# Mutations in a minibinder against the ATP synthase epsilon chain

The target was the ATP synthase epsilon chain from Planctomycetia.

Target sequence: MAGISCIVVTPEDTILDEKADFVVVPLFDGELGIGANHSPMIGRLGYGELRLRTGGNVQRFYVDGGFVEVLGDTITVLTNQAVLTTEVDLEESRSQLAEANKLPIATAEQLEIRERRISQARGKIRLADRG

Starting binder sequence: DLLEMAYELRDTTKDLTKKERAQLEKAIKAMEAYNNSGDKTEEGFKAVLKQLFALWKIYVKVQRQ

A model of the two together, with the target as the first chain:
Amino acid sequence: MAGISCIVVTPEDTILDEKADFVVVPLFDGELGIGANHSPMIGRLGYGELRLRTGGNVQRFYVDGGFVEVLGDTITVLTNQAVLTTEVDLEESRSQLAEANKLPIATAEQLEIRERRISQARGKIRLADRG
Amino acid sequence: DLLEMAYELRDTTKDLTKKERAQLEKAIKAMEAYNNSGDKTEEGFKAVLKQLFALWKIYVKVQRQ
Repeated sequence: MAGISCIVVTPEDTILDEKADFVVVPLFDGELGIGANHSPMIGRLGYGELRLRTGGNVQRFYVDGGFVEVLGDTITVLTNQAVLTTEVDLEESRSQLAEANKLPIATAEQLEIRERRISQARGKIRLADRG
Repeated sequence: DLLEMAYELRDTTKDLTKKERAQLEKAIKAMEAYNNSGDKTEEGFKAVLKQLFALWKIYVKVQRQ
């Protein structure tokens, strides 16, 4: 049976353009599993793990927010960054969390930035710590 | 969800260019039209899709500040 086309892009590059049997995306409010013939949708990505299953193999990526588009058998992930989870640096991610906790909260914009940076760092820590 | 995020971008971001603000308003209007539709049509969905790339570029620009 034909698989799903999964395309992952950042503004600078196409990170992934491969077929998969099943894809799990980290939506802002939970994970969504996508197989062939999934109904059309657009969703907001959180800061977490994108998984692609091809046969017995699973590829795992940290994705850094953005959007997912599902139309037909094509999934397009539009993100700020995508990296293999094995390449996520735990110590760097812990440093990012420490720096984010120091950010000011005097305005709505500042609070949004702080909350985003905390969520990004925590997402990376969870994924890197599984080693 | 996307619409709430777009409102936040519109209301809290000071550094958007005139072009970016126009693109954001267009995306907001497409999403509002789709959300307010009694019937969630394929045409309405595709209208939102047409705005998604521009919305994403604005989102990433702000996220990278």

All structures and binding outcomes described here were predicted by computation, and none was measured.

## Leu49→Phe

The predicted effect of Leu49→Phe, in helix 3 of the binder, was negative. Phenylalanine lay against target Ile42 and Glu69, as leucine had. The contacts did not explain the decline, although the larger ring may have fitted less well. The starting design remained the template, the design on which the next candidate was built.

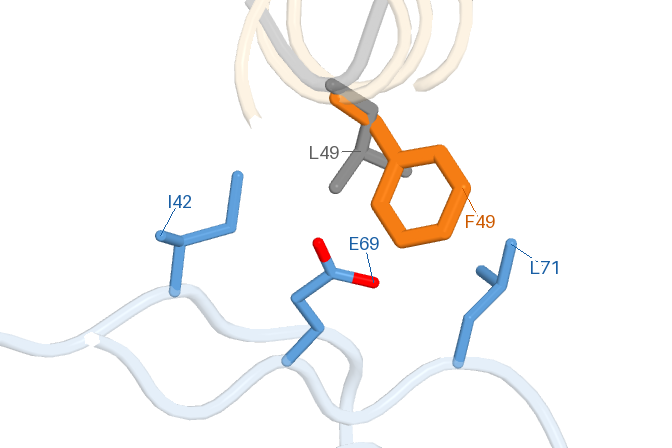
Leu49→Phe, with the old side chain in gray, the new one in orange, and target Ile42, Glu69 and Leu71 in blue. These views use one predicted model apiece and draw its polar contacts as dashes; the discussion ignores those that don't recur across predictions.

## Met5→Gln/Val48→Ile

Computed binding went down sharply with Met5→Gln/Val48→Ile. In the template, Met5 in helix 1 rested on target Arg44 and Phe67, and Val48 in helix 3 touched target Ile42. The candidate could not be placed reliably on the target. A polar amide may have replaced methionine poorly, but the two mutations were not separated.

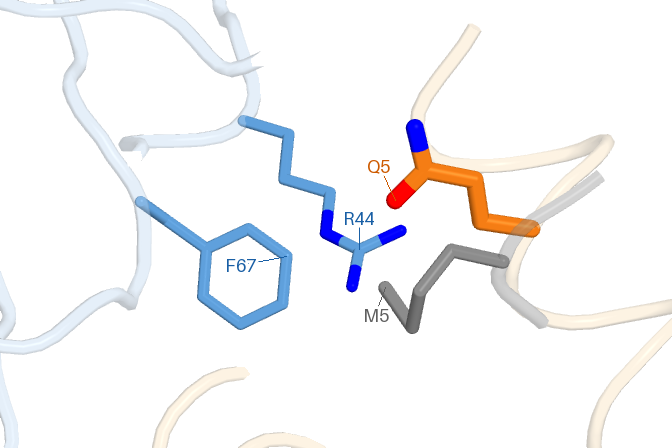
Met5→Gln with target Arg44 and Phe67.

## Tyr59→Gln

Tyr59→Gln, in helix 3, was predicted to be advantageous. Tyrosine had hydrogen-bonded to target Tyr47 and packed against Gly66 and Phe67, whereas glutamine only grazed the latter pair. These reduced contacts did not account for the gain; possibly the smaller side chain let the helix settle more comfortably. This candidate became the template.

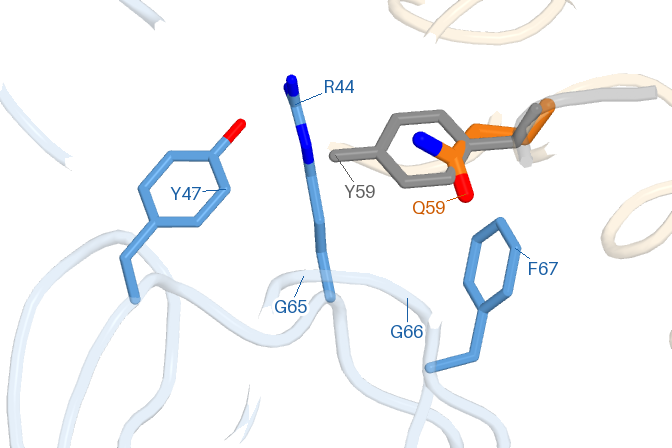
Tyr59→Gln with target Arg44, Tyr47, Gly66 and Phe67.

## Gln63→Glu

Gln63→Glu, near the end of helix 3, had a strongly negative predicted effect. Glutamine had hydrogen-bonded to the backbone of target Asp64 and lain against Asn80 and Arg116. Glutamate kept the Arg116 contact and formed hydrogen bonds to target Tyr47 and, through its backbone, Arg117, but brought a negative charge close to Asp64. Elsewhere, the backbone of binder Val62 bonded to target Arg116, and binder Val48 left target Ile42. Charge repulsion and loss of the amide donor probably outweighed the new bonds.

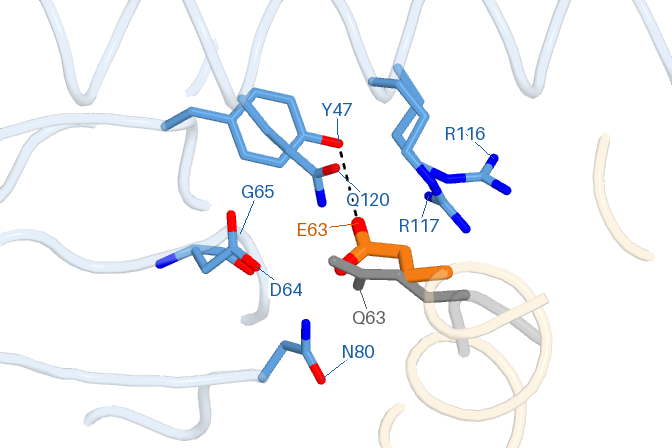
Gln63→Glu with target Tyr47, Asp64, Asn80, Arg116 and Arg117.

## Met5→Tyr/Lys57→His

Met5→Tyr/Lys57→His was predicted to be highly damaging, and no dependable complex emerged. Binder Met5 had contacted target Arg44 and Phe67, while Lys57 in helix 3 had only brushed target Pro11. A rigid, bulky ring at position 5 was a plausible cause, although the histidine could also have contributed.

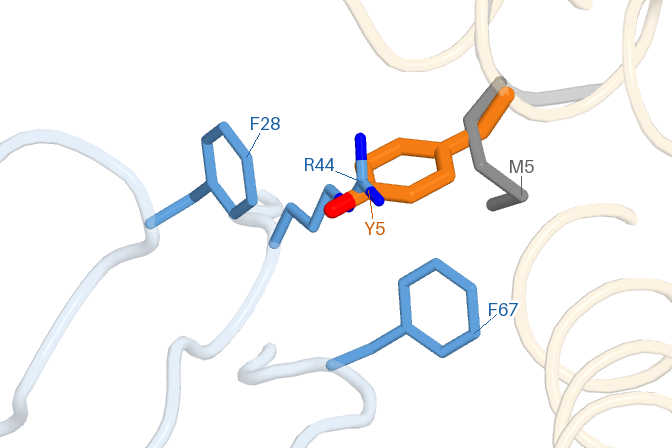
Met5→Tyr, overlaid on the template's pose, with target Phe28, Arg44 and Phe67.

## Leu52→Asn

With Leu52→Asn, computed binding went down steeply. From the middle of helix 3, leucine had reached Ile42, Phe67, Glu69 and Leu78 on the target's strands. The asparagine candidate had no well-defined binding position. Burying an amide on this largely nonpolar surface would likely cost hydrogen bonds to water without replacing them.

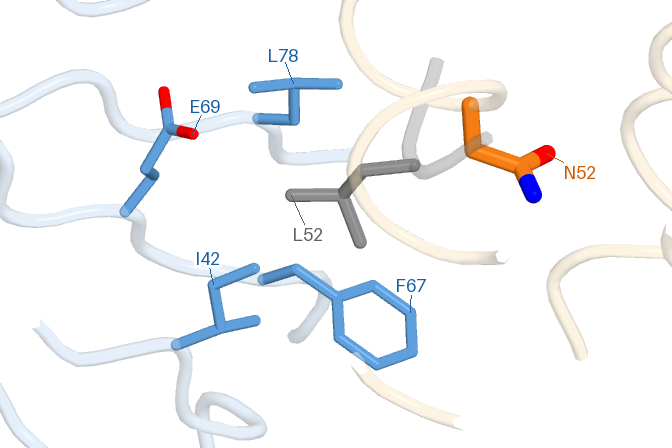
Leu52→Asn with target Ile42, Phe67, Glu69 and Leu78.

## Trp56→Thr/Lys57→Met

The predicted effect of Trp56→Thr/Lys57→Met, both in helix 3, was strongly negative. Tryptophan had covered target Val9, Thr10, Pro11, Phe67, Leu78 and Thr79, whereas the lysine had scarcely reached Pro11. The candidate's placement was uncertain. Threonine was probably too small to fill the space left by the indole, though it was not tested alone.

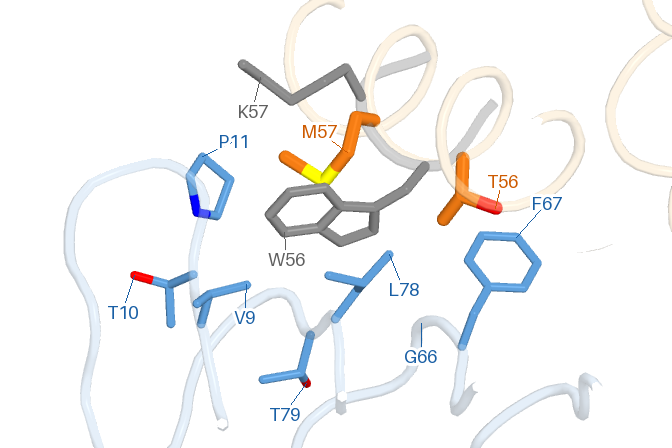
Trp56→Thr/Lys57→Met, overlaid on the template's pose, with target Val9, Thr10, Pro11, Phe67, Leu78 and Thr79.

## Leu49→Pro/Gln63→Met

Leu49→Pro/Gln63→Met was predicted to be severely damaging. Proline retained leucine's contact with target Glu69 but not Ile42. Methionine lay against target Tyr47, Asn80 and Arg116, without glutamine's hydrogen bond to the Asp64 backbone.

Elsewhere, binder Glu42 and Phe53 gained contacts with target Leu71 and Leu78, respectively, and binder Trp56 bonded to the backbone of target Thr79. Binder Leu2 lost target Arg44, and binder Leu52 lost target Glu69. The missing hydrogen bond, distortion of helix 3 at position 49, or both could have caused the decline.

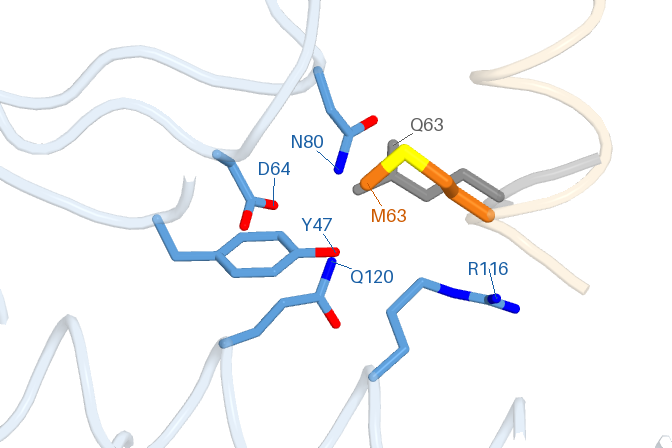
Gln63→Met with target Tyr47, Asp64, Asn80 and Arg116.

## Glu8→Arg/Leu55→Trp

Computed binding went far down with Glu8→Arg/Leu55→Trp, and no trustworthy arrangement of the chains was found. Glu8 in binder helix 1 had sat near the like-charged target Glu112, and Leu55 in helix 3 had touched target Phe67. Reversing the charge should have relieved repulsion, so crowding by tryptophan seemed the likelier cause, though this remained unproven.

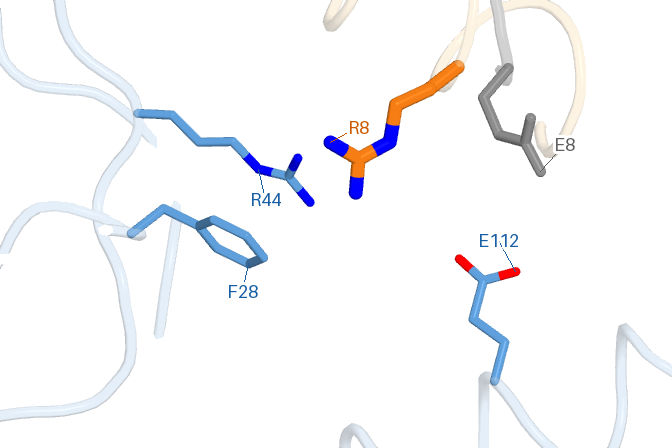
Glu8→Arg, overlaid on the template's pose, with target Phe28, Arg44 and Glu112.

## Arg64→His

Arg64→His, at the end of helix 3, had a large negative predicted effect. Arginine had formed a salt bridge with target Glu12 and hydrogen-bonded to the backbone and side chain of target Asn80. With histidine, the complex could not be modelled with confidence. Being shorter and mostly uncharged, histidine probably could not sustain this polar network.

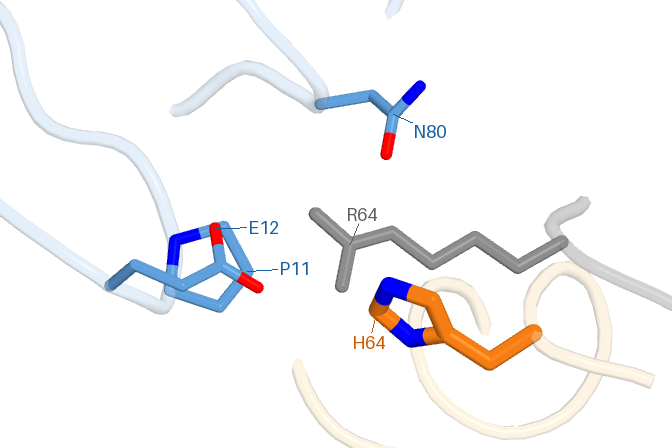
Arg64→His, overlaid on the template's pose, with target Pro11, Glu12 and Asn80.

## Trp56→Asn/Gln63→Arg

Trp56→Asn/Gln63→Arg was predicted to be very damaging and left the binding mode unresolved. The mutations removed both the indole that had spanned the target from Pro11 to Phe67 and the amide bonded to the backbone of target Asp64. Either loss might have sufficed, since asparagine offers little nonpolar surface and arginine differs from glutamine in reach and charge.

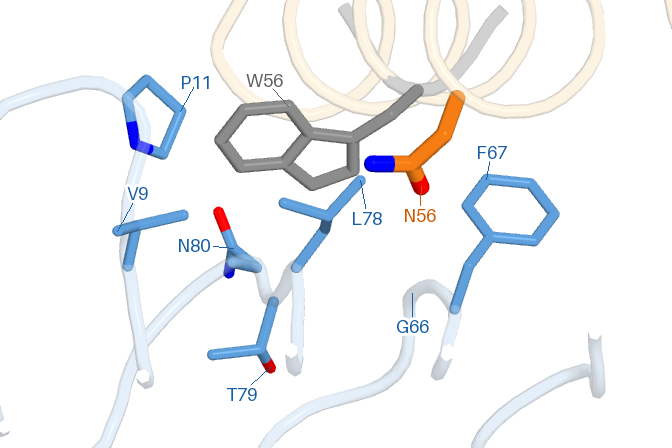
Trp56→Asn, overlaid on the template's pose, with target Val9, Pro11, Phe67, Leu78 and Thr79.

## Met5→Asp/Arg64→Phe

For Met5→Asp/Arg64→Phe, computed binding went down greatly, and no reliable interface was obtained. Aspartate put a charge where methionine had lain on target Arg44 and Phe67. Phenylalanine could not reproduce arginine's polar bonds to target Glu12 and Asn80. Both were plausible causes, and their shares were unknown.

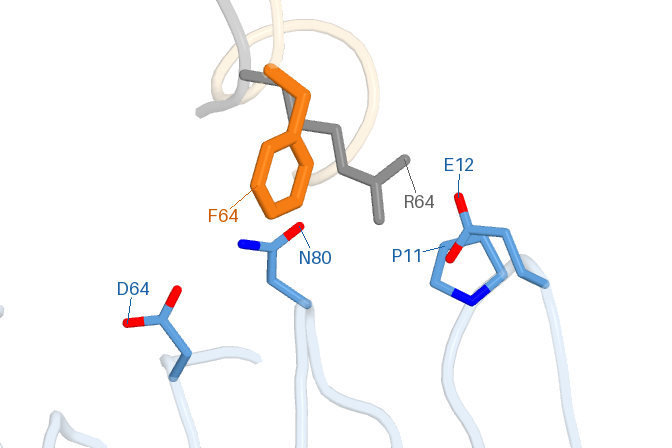
Arg64→Phe, overlaid on the template's pose, with target Pro11, Glu12, Asp64 and Asn80.

## Leu49→Ala/Phe53→Pro

The predicted effect of Leu49→Ala/Phe53→Pro, both in helix 3, was positive. Alanine only skimmed target Ile42 and Glu69, against which leucine had packed, and position 53 made no lasting target contact before or after. Binder Trp56 gained a hydrogen bond to the backbone of target Thr79, while binder Leu52 lost target Glu69.

A small shift of the helix may have seated the indole better. However, the same bond had appeared with Leu49→Pro/Gln63→Met, so it did not guarantee a gain. Neither mutation could be credited alone, and both joined Gln59 in the template.

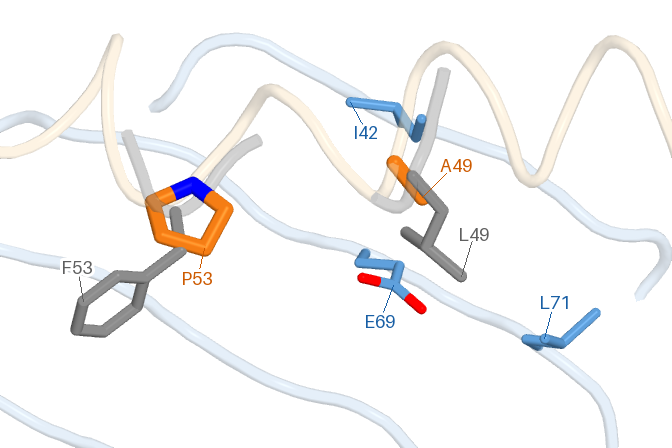
Leu49→Ala/Phe53→Pro with target Ile42, Glu69 and Leu71.

## Lys61→Arg

Lys61→Arg was predicted to be tolerated, with essentially no change. Neither side chain at this helix 3 position engaged the target consistently, and the positive charge was conserved. The template kept lysine.

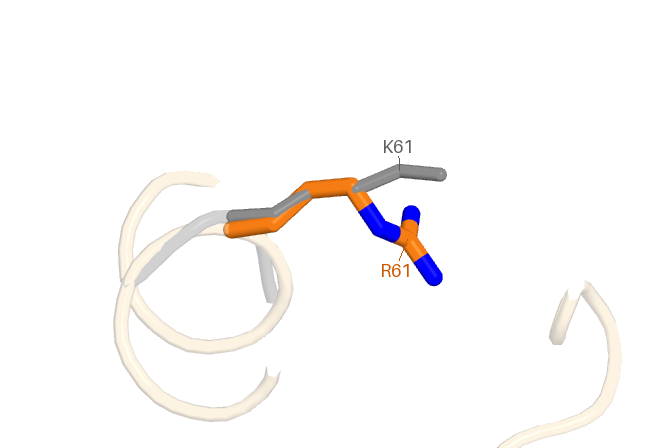
Lys61→Arg, with no target residue near enough to be drawn.

## Ala33→Asp

Computed binding stayed about level with Ala33→Asp. This helix 2 position had no persistent target contact in either form, which probably explained why the added charge mattered little. The mutation was not carried forward.

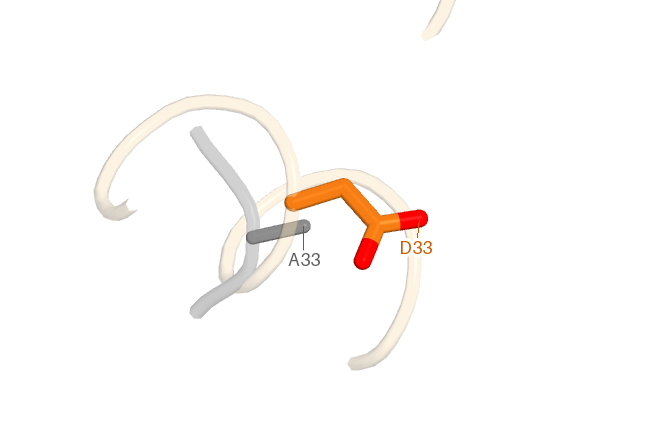
Ala33→Asp, with no target residue within drawing range.

## Met5→Val/Glu8→Pro

Computed binding went up with Met5→Val/Glu8→Pro, both in helix 1. Valine preserved methionine's contacts with target Arg44 and Phe67. Proline made no stable target contact but removed the negative charge near target Glu112. Binder Glu4 gained a salt bridge to target Arg44, while binder Val48 lost target Ile42. More favorable charge pairing with preserved nonpolar packing could explain the gain, although neither mutation was isolated. Both were retained.

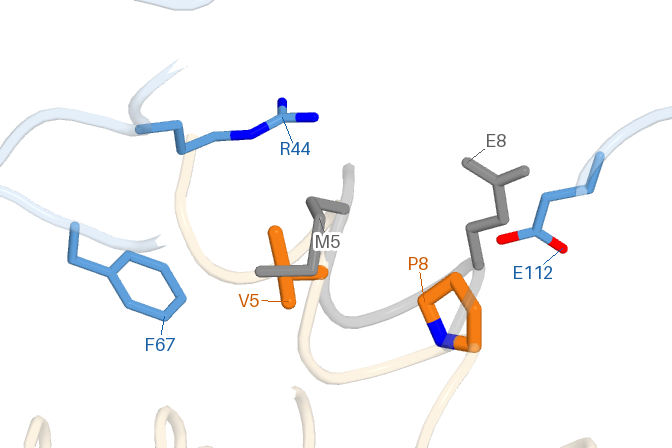
Met5→Val/Glu8→Pro with target Arg44, Phe67 and Glu112.

## Met5→Val/Glu8→Pro/Leu49→Ala/Phe53→Pro/Tyr59→Gln

The best design overall combined these five mutations. Its predicted binding was far better than that of the starting design, and its interface was modelled with confidence.

Final binder sequence: DLLEVAYPLRDTTKDLTKKERAQLEKAIKAMEAYNNSGDKTEEGFKAVAKQLPALWKIQVKVQRQ

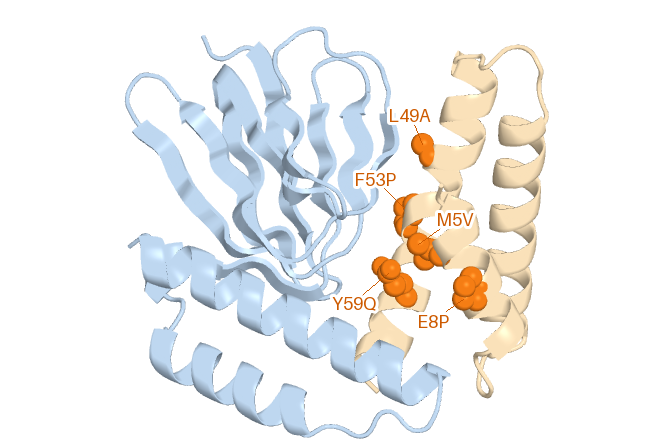
The final complex, with the target in pale blue, the binder in pale orange and the side chains that differ from the start as orange spheres.

## What the predictions favored

The predictions favored a nonpolar face on binder helix 3, with Leu52 on target Ile42, Phe67 and Leu78, and the large ring of Trp56 extending to target Pro11. Binder Leu2, Phe45 and Val60 added packing but were never varied. At the helix end, the preferred side chains were polar: a neutral amide at position 63, and arginine at 64 to engage target Glu12 and Asn80.

Around this core, the models favored glutamine over tyrosine at binder position 59. Paired mutations also pointed, less certainly, to a modest aliphatic side chain at 5, an uncharged residue at 8 and alanine at 49.

The clearest choices to avoid were asparagine at 52, glutamate at 63, histidine at 64 and, less severely, phenylalanine at 49. Small replacements for Trp56, polar or bulky residues at 5, and tryptophan at 55 were disfavored too, though tested only in pairs. Proline depended on context, appearing in improved candidates at 8 and 53 but in a much poorer one at 49.